The target is an archaeal alanine–tRNA ligase, the enzyme that attaches alanine to its tRNA, and the sequence used here may be just one domain of it. The starting design is an 81-residue helical minibinder. All structures and effects described come from a structure prediction model, so real binding may differ.

Target: MHLRTSGGGSGGAVERDGVRYIILEGSGDLRNLQGMAAELTRDASQPTVAVLGSRDDGGKLLVSLTEDSLASERHEASEVLSAISGHIGGSGGGSPTIAQGGGSNPDGLDAALAAARTHLGLD

Starting design: MSAEEREELKREMREILEEILERVRRGDASEEELERFMEILDKIYVLMQRYGLFGEEDEDVVDLFAEVMEEVWEAEKRIRA

This is the structural model for those sequences.
């Protein structure tokens, strides 16, 4: 499980150059992750990249980012997902704003989330 | 957004999502068609995100969206395999 960083009081939030990054293990299925990610990324005044994973329904990953913001200018959700989905023994895809994936190795979720931090330049 | 406007928007979204799903499930969509479907899904997601369409009352459109996203991606994967 990804732990606390400075700033927002959330156990996965990091702010870098005007973009908030939230990388954490949630719970539930992809629908649950979509709802959580959508809420975290809906405020255009707080550009956000959310990378959420779950092992409750096999290994699942979801990447979302705030449209029309610094987050969408710097990143594409499908590219982030491509960089990490192999760690859960799977693949996935999507669009610039939302990407999802699943795999046969939920035990690799911690590695996938760590890889997301590396890909996004946070560590 | 009023409740009536919210339900009208969701109805339109479901109609589009169902059309994409039917087309993808026929099994012969071209790579270009699948790319267009993903672009449409991105726009639908942005509207769902903007209007917060992820509550209990929105479960049917959220579930359908997730299903269609997976089907389009699986079809794209088969073309690249």
């Amino acid at each position: 499980m990804h732990l606390r960083t400075s700033g927002g009081g959330s156990g996965g939030a990091v702010e870098r150059d005007g973009v908030r990054y939230i990388i954490l293990e949630g719970s539930g299925d992809l629908r649950n992750l979509q709802g959580m990610a959508a809420e975290l990324t809906r405020d255009a005044s707080q550009p956000t990249v959310a990378v959420l994973g779950s092992r409750d329904d096999g290994g699942k990953l979801l990447v979302s980012l705030t449209e029309d913001s610094l987050a969408s200018e710097r990143h594409e959700a499908s590219e982030v997902l491509s960089a990490i989905s192999g760690h859960i023994g799977g693949s996935g895809g999507g669009s610039p704003t939302i990407a999802q994936g699943g795999g046969s190795n939920p035990d690799g979720l911690d590695a996938a989330l760590a890889a997301a931090r590396t890909h996004l330049g946070l560590d | 957004m009023s409740a009536e406007e919210r339900e009208e928007l969701k109805r339109e979204m479901r109609e589009i999502l169902e059309e994409i799903l039917e087309r993808v499930r026929r099994g012969d969509a071209s790579e270009e068609e699948l790319e267009r479907f993903m672009e449409i899904l991105d726009k639908i997601y942005v509207l769902m995100q903007r209007y917060g369409l992820f509550g209990e009352e929105d479960e049917d459109v959220v579930d359908l969206f997730a299903e269609v996203m997976e089907e389009v991606w699986e079809a794209e994967k088969r073309i690249r395999a």

The binder meets the target with its second and third helices. On the second, M38 and D42 face the target loop running from G94 to T97, Y45 reaches target S64, and Q49 sits by target T41 and R42. F54, in the connecting loop, lies against target Q34, G35 and A38. On the third helix, E59, V62 and D63 gather around target R31, M69 meets target Q100, and W73 covers the target strand from S91 to G93.

The first mutant, Y45→F, is predicted to be very harmful. The tyrosine rests against target T97 and I98 and hydrogen-bonds to target S64. Phenylalanine keeps the ring but lacks the hydroxyl, and without it the model cannot place the binder reliably. This suggests that the polar tip matters, and that an aromatic ring alone is not enough.

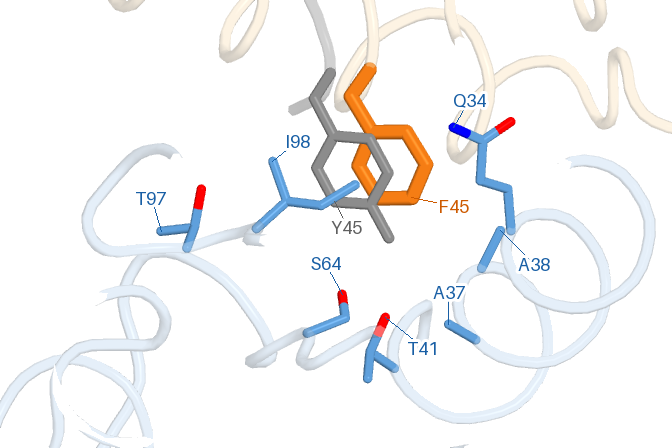
Y45→F near target S64, T97 and I98, with the old side chain in gray, the new one in orange and target residues in blue. These views use one predicted model apiece and draw its polar contacts as dashes; the description keeps to bonds found in a majority of the models.

With D42→S, predicted affinity decreases sharply. The binder's aspartate hydrogen-bonds to target S95 and T97, including the T97 backbone. The shorter, neutral serine keeps only the bond to S95, so it probably holds this loop much more loosely. A new contact between binder Y45 and target A38 does not make up the difference.

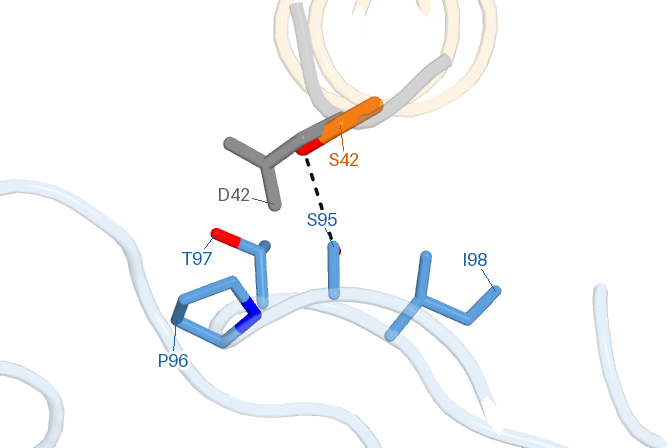
D42→S beside target S95, P96 and T97.

The pair D42→M/E59→D is also predicted to do serious harm. Methionine has no good substitute for the hydrogen bonds of binder D42, and the other edit shortens a side chain that lies against target R31. No dependable pose emerges, and the two effects cannot be separated.

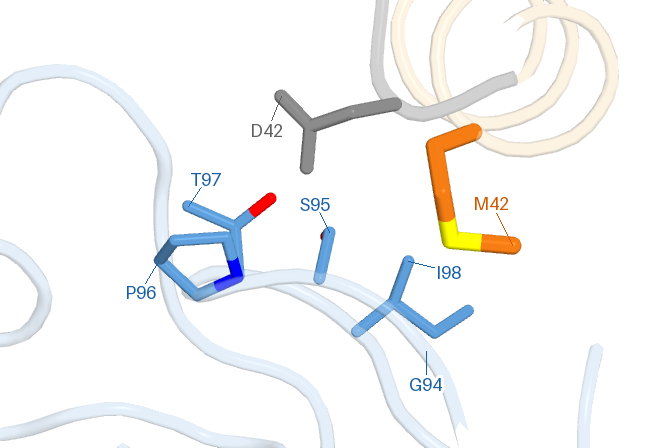
D42→M, from D42→M/E59→D, with target G94 through I98.

D42→H brings another large decrease in predicted affinity. Histidine can form hydrogen bonds, but the model finds no convincing way to dock this mutant. A bulky, mostly neutral ring may be a poor match for the target hydroxyls and backbone that the small carboxylate engages.

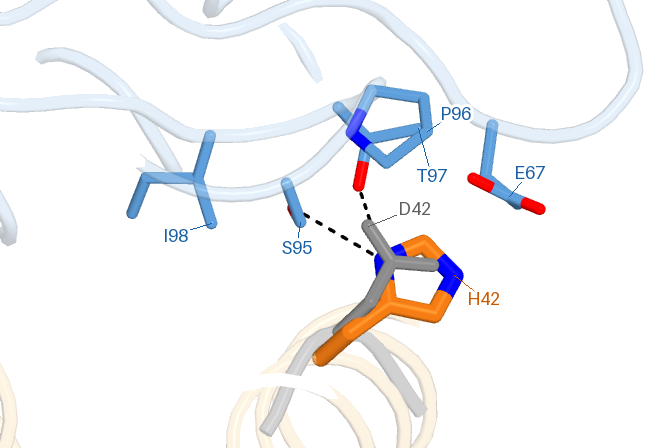
D42→H near target E67, S95 and T97.

For D42→Q, the prediction is again strongly harmful, and the binder's placement is uncertain. Glutamine is polar, but it is longer than aspartate and uncharged. Either difference could upset the bonds to target S95 and T97.

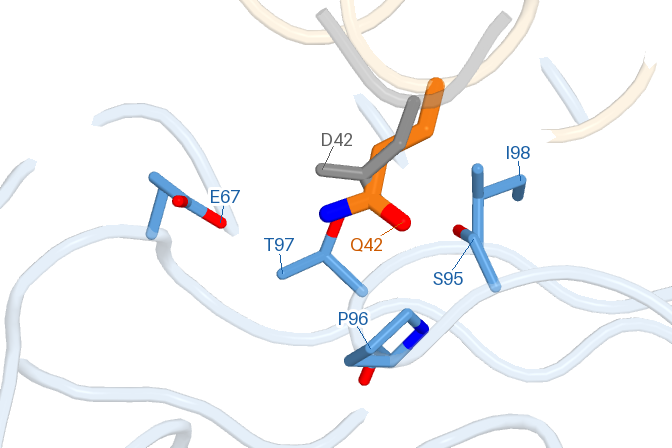
D42→Q shown with target E67, S95 and T97.

Predicted affinity falls steeply with Q49→D/E70→S. Binder Q49 lies along target T41 and R42 and hydrogen-bonds to T41 and the L65 backbone, whereas binder E70 only grazes target Q100. The mutant has no trustworthy pose. Aspartate may be too short at position 49, or unwelcome near target E67, though the second edit could share the blame.

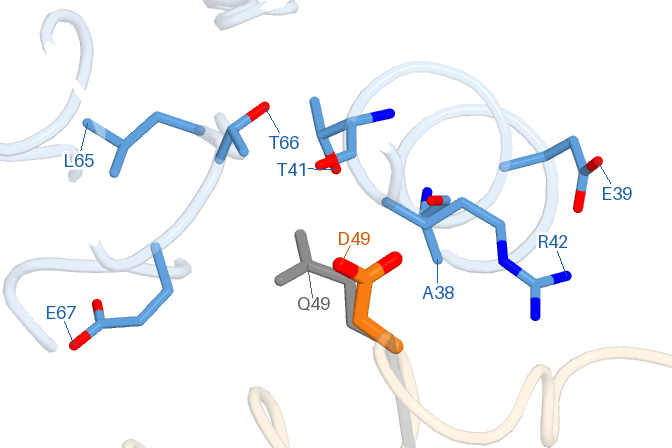
Q49→D, laid onto the earlier design's pose, among target T41, R42, L65 and E67.

V46→D is predicted to be very harmful, too. The valine fits against target E67 and T97, and with aspartate the model no longer settles on a binding arrangement. A likely reason is that the edit replaces a small hydrophobic contact with a negative charge right beside a target glutamate.

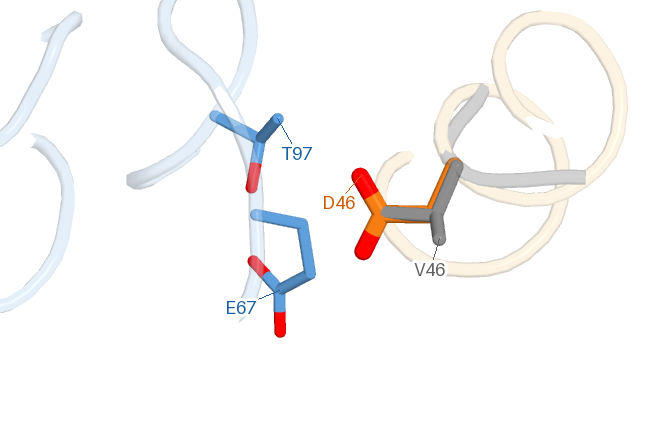
V46→D, laid onto the earlier design's pose, next to target E67 and T97.

Q49→H is predicted to be harmless, with no clear benefit. Histidine keeps the hydrogen bond to target T41, gives up the one to the L65 backbone, and bonds to E67 and the backbone of target A38 and R42. Meanwhile, binder R50 loses its backbone bond to target R42. The gains and losses appear to cancel, and the starting design remains the best design so far.

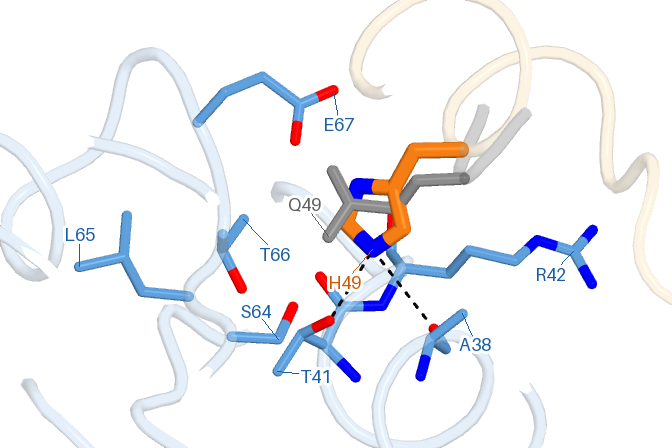
Q49→H among target A38, T41, R42 and E67.

M38→E decreases predicted affinity by a wide margin. The binder's methionine lies against target G94 and S95, while glutamate hardly reaches them, and the backbone bond from binder R50 to target R42 disappears as well. Glycine leaves the target's main chain exposed, a surface that probably suits a flexible, nonpolar side chain better than a charge that prefers water.

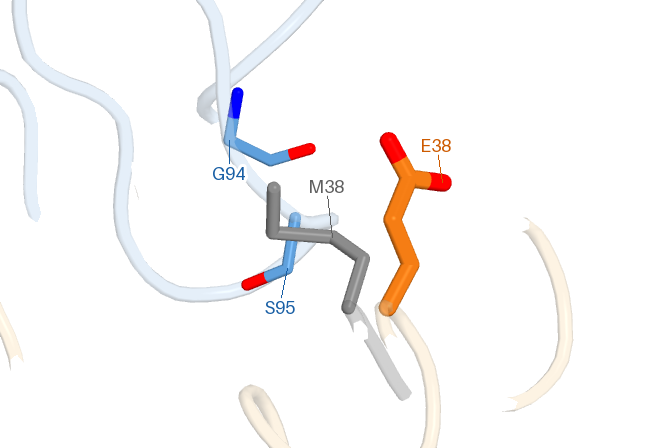
M38→E beside target G94 and S95.

R50→E is predicted to be harmful. Both residues hydrogen-bond to target R42 through the binder's backbone, so direct contacts do not explain the loss. The charge reversal might matter at longer range, since the binder is already rich in acidic residues and target E67 is in the neighborhood.

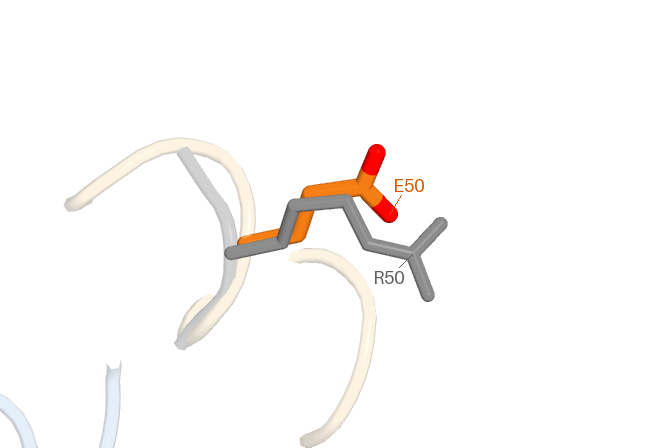
R50→E, with no target residue close enough to be drawn.

With K43→R/E76→Q, predicted affinity increases. Neither position makes lasting contact with the target before or after, so the interface offers no direct explanation. The pair removes a negative charge and could influence the helices themselves, but neither edit can be credited alone. Both are carried forward in what is now the best design so far.

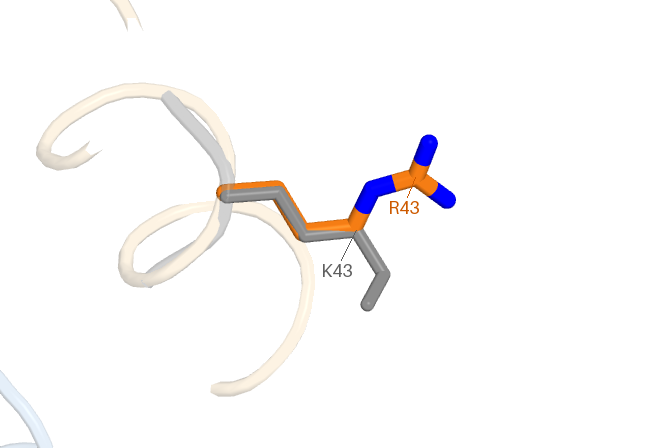
K43→R, from K43→R/E76→Q, with no target residue near enough to show.

Adding M38→R/Y51→H to that design is predicted to be very harmful. Arginine still lies against target G94 and S95, and position 51 only brushes target R42 with either ring. The contacts therefore say little about the drop. Position 38 may dislike charge of either sign, which would fit the glutamate result, but Y51→H could also contribute.

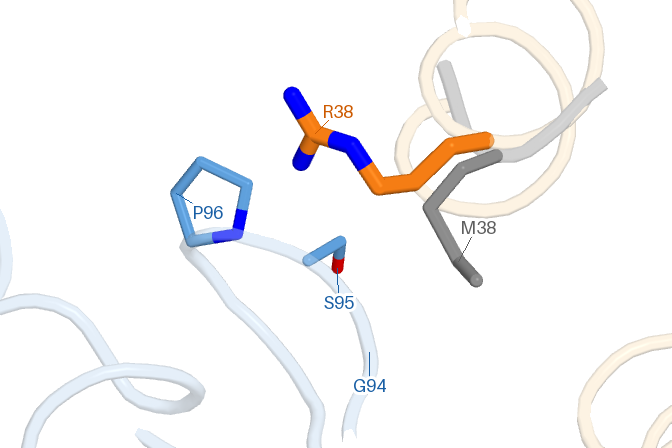
M38→R, from M38→R/Y51→H, by target G94, S95 and P96.

D42→N produces a large decrease in predicted affinity. Asparagine is nearly the same shape as aspartate and keeps the same contacts with target S95 and T97, including the backbone bond. The likely difference is charge, because a carboxylate accepts hydrogen bonds more strongly than a neutral amide. Every replacement tried here removes that charge, and every such mutant fares far worse.

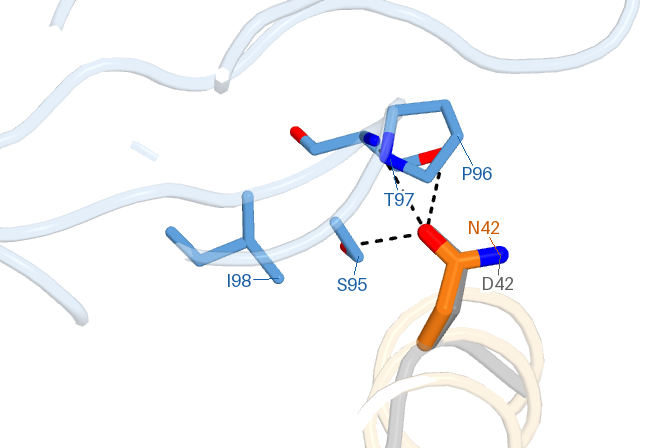
D42→N against target S95, P96 and T97.

The model expects K77→N to be harmful. The lysine only skims target S91, and asparagine forms a hydrogen bond with it. Elsewhere, however, binder A66 loses its backbone bond to target Q100, and binder M69 loses contact with target G94. A new bond at the edge may come at the cost of how well the rest of the third helix sits.

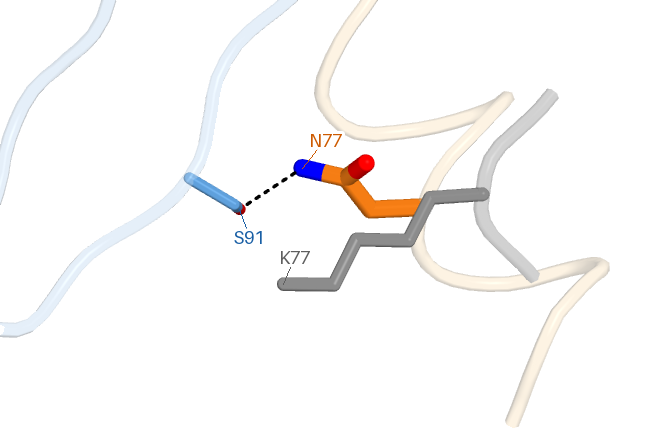
K77→N next to target S91.

Predicted affinity also decreases with W73→D. Tryptophan spreads over target S91, G92 and G93 and hydrogen-bonds to the G92 backbone. Aspartate bonds to the G93 backbone but loses that coverage, and binder A66 and M69 again lose their links to target Q100 and G94, respectively. A broad ring seems well suited to a flat stretch with so little side chain in the way.

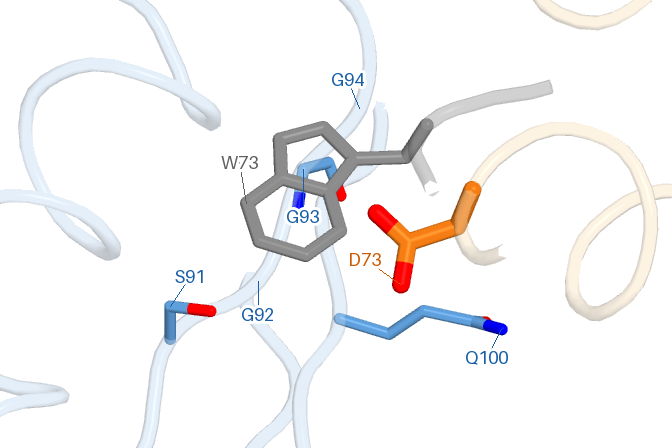
W73→D over target S91, G92 and G93.

Y45→D/D63→E is predicted to be harmful. The binder adopts a different pose, in which D45 forms a salt bridge with target K60 but also sits near the like charge of target D57. The tyrosine's contacts with target S64, T97 and I98 are gone, and binder E63 does not keep the salt bridge that D63 makes with target R31. Either edit could be behind the move.

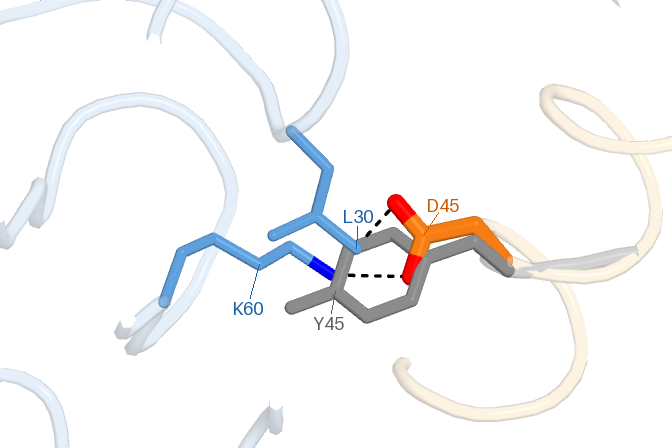
Y45→D, with the old binder laid onto the new pose, near target L30 and K60.

Q49→M leaves predicted affinity about the same. Methionine gives up the hydrogen bonds to target T41 and L65, but it lies along target A38, T41 and R42, and its backbone bonds to R42. Nonpolar contact can apparently stand in for the glutamine's polar bonds. The edit is not kept.

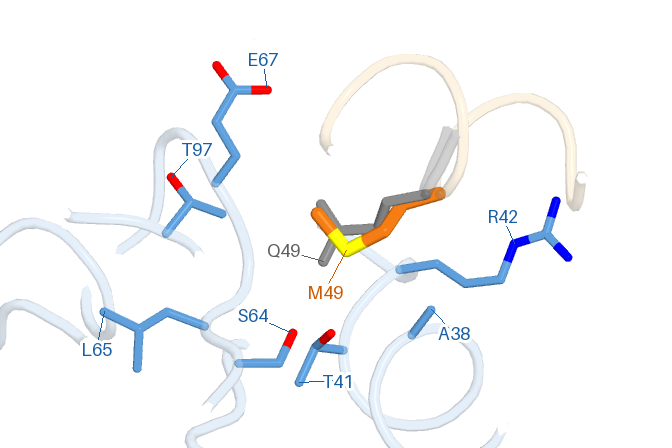
Q49→M alongside target A38, T41 and R42.

Q49→R is predicted to be very helpful. Like methionine, arginine lies along target A38, T41 and R42 and makes the backbone bond to R42. Like glutamine, it hydrogen-bonds to target T41 and the L65 backbone, and it also reaches target S64. A long stem with a polar, positive tip seems to combine the advantages of both, despite a lost contact between binder M69 and target I98. R49 joins R43 and Q76 in the best design so far.

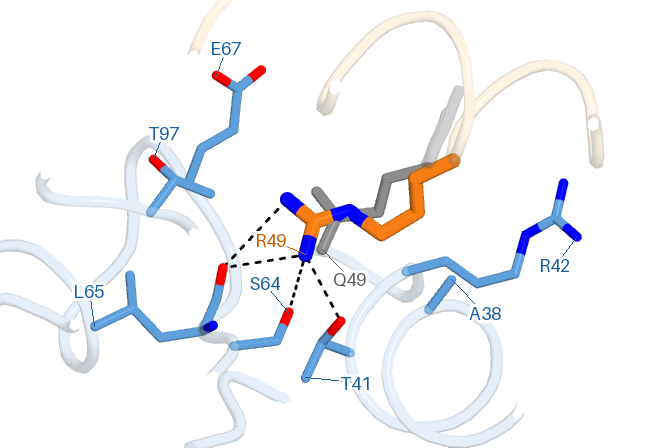
Q49→R among target A38, T41, R42, S64 and L65.

On that background, A66→I increases predicted affinity. The alanine's link to the target is a backbone hydrogen bond to Q100. Isoleucine keeps it and also nestles against target L30, R31 and Q34. The larger hydrophobic side chain probably fills space that alanine leaves empty, and this edit is kept.

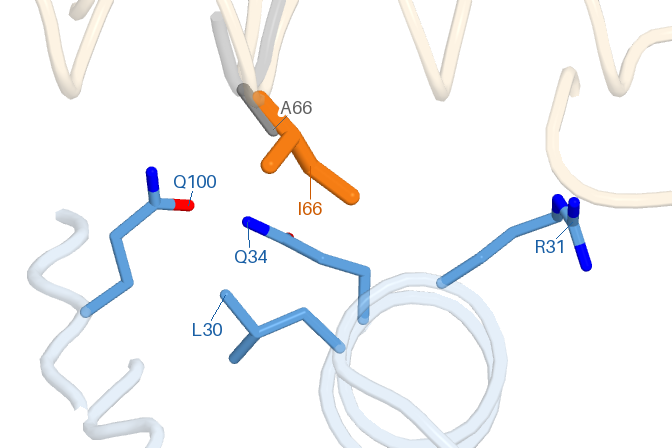
A66→I with target L30, R31, Q34 and Q100.

The best design overall carries K43→R/Q49→R/A66→I/E76→Q. Its predicted affinity is far above that of the starting design, and the model is confident about its interface, where binder R49 and R50 both form salt bridges with target E67.

Final design: MSAEEREELKREMREILEEILERVRRGDASEEELERFMEILDRIYVLMRRYGLFGEEDEDVVDLFIEVMEEVWEAQKRIRA

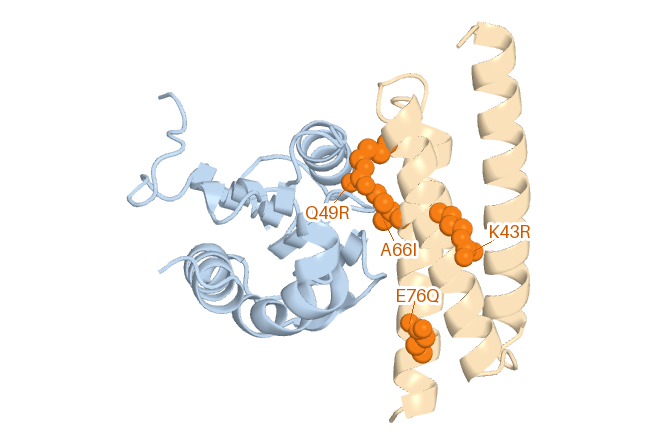
The final complex, with the target in pale blue, the binder in pale orange and the side chains that differ from the start as orange spheres.

For this target, the predictions favor a precise fit along the binder's second helix: aspartate at 42 for target S95 and T97, tyrosine at 45 with its hydroxyl on target S64, and methionine at 38 against target G94 and S95. Position 49 tolerates several side chains but does best with arginine, which follows the target helix and reaches S64, L65 and E67. Nearby, valine at 46 and arginine at 50 are preferred to acids.

On the third helix, the predictions favor hydrophobic bulk at 66 against target L30, R31 and Q34, and tryptophan at 73 over the glycine-rich strand. Binder F54, V62, M69 and the salt bridge from D63 to target R31 round out the interface, though none is tested alone. The changes to avoid are removing the charge at 42 or the hydroxyl at 45, placing acids at 38, 46, 50 or 73, and accepting a new hydrogen bond at the edge when it costs contacts closer to the center.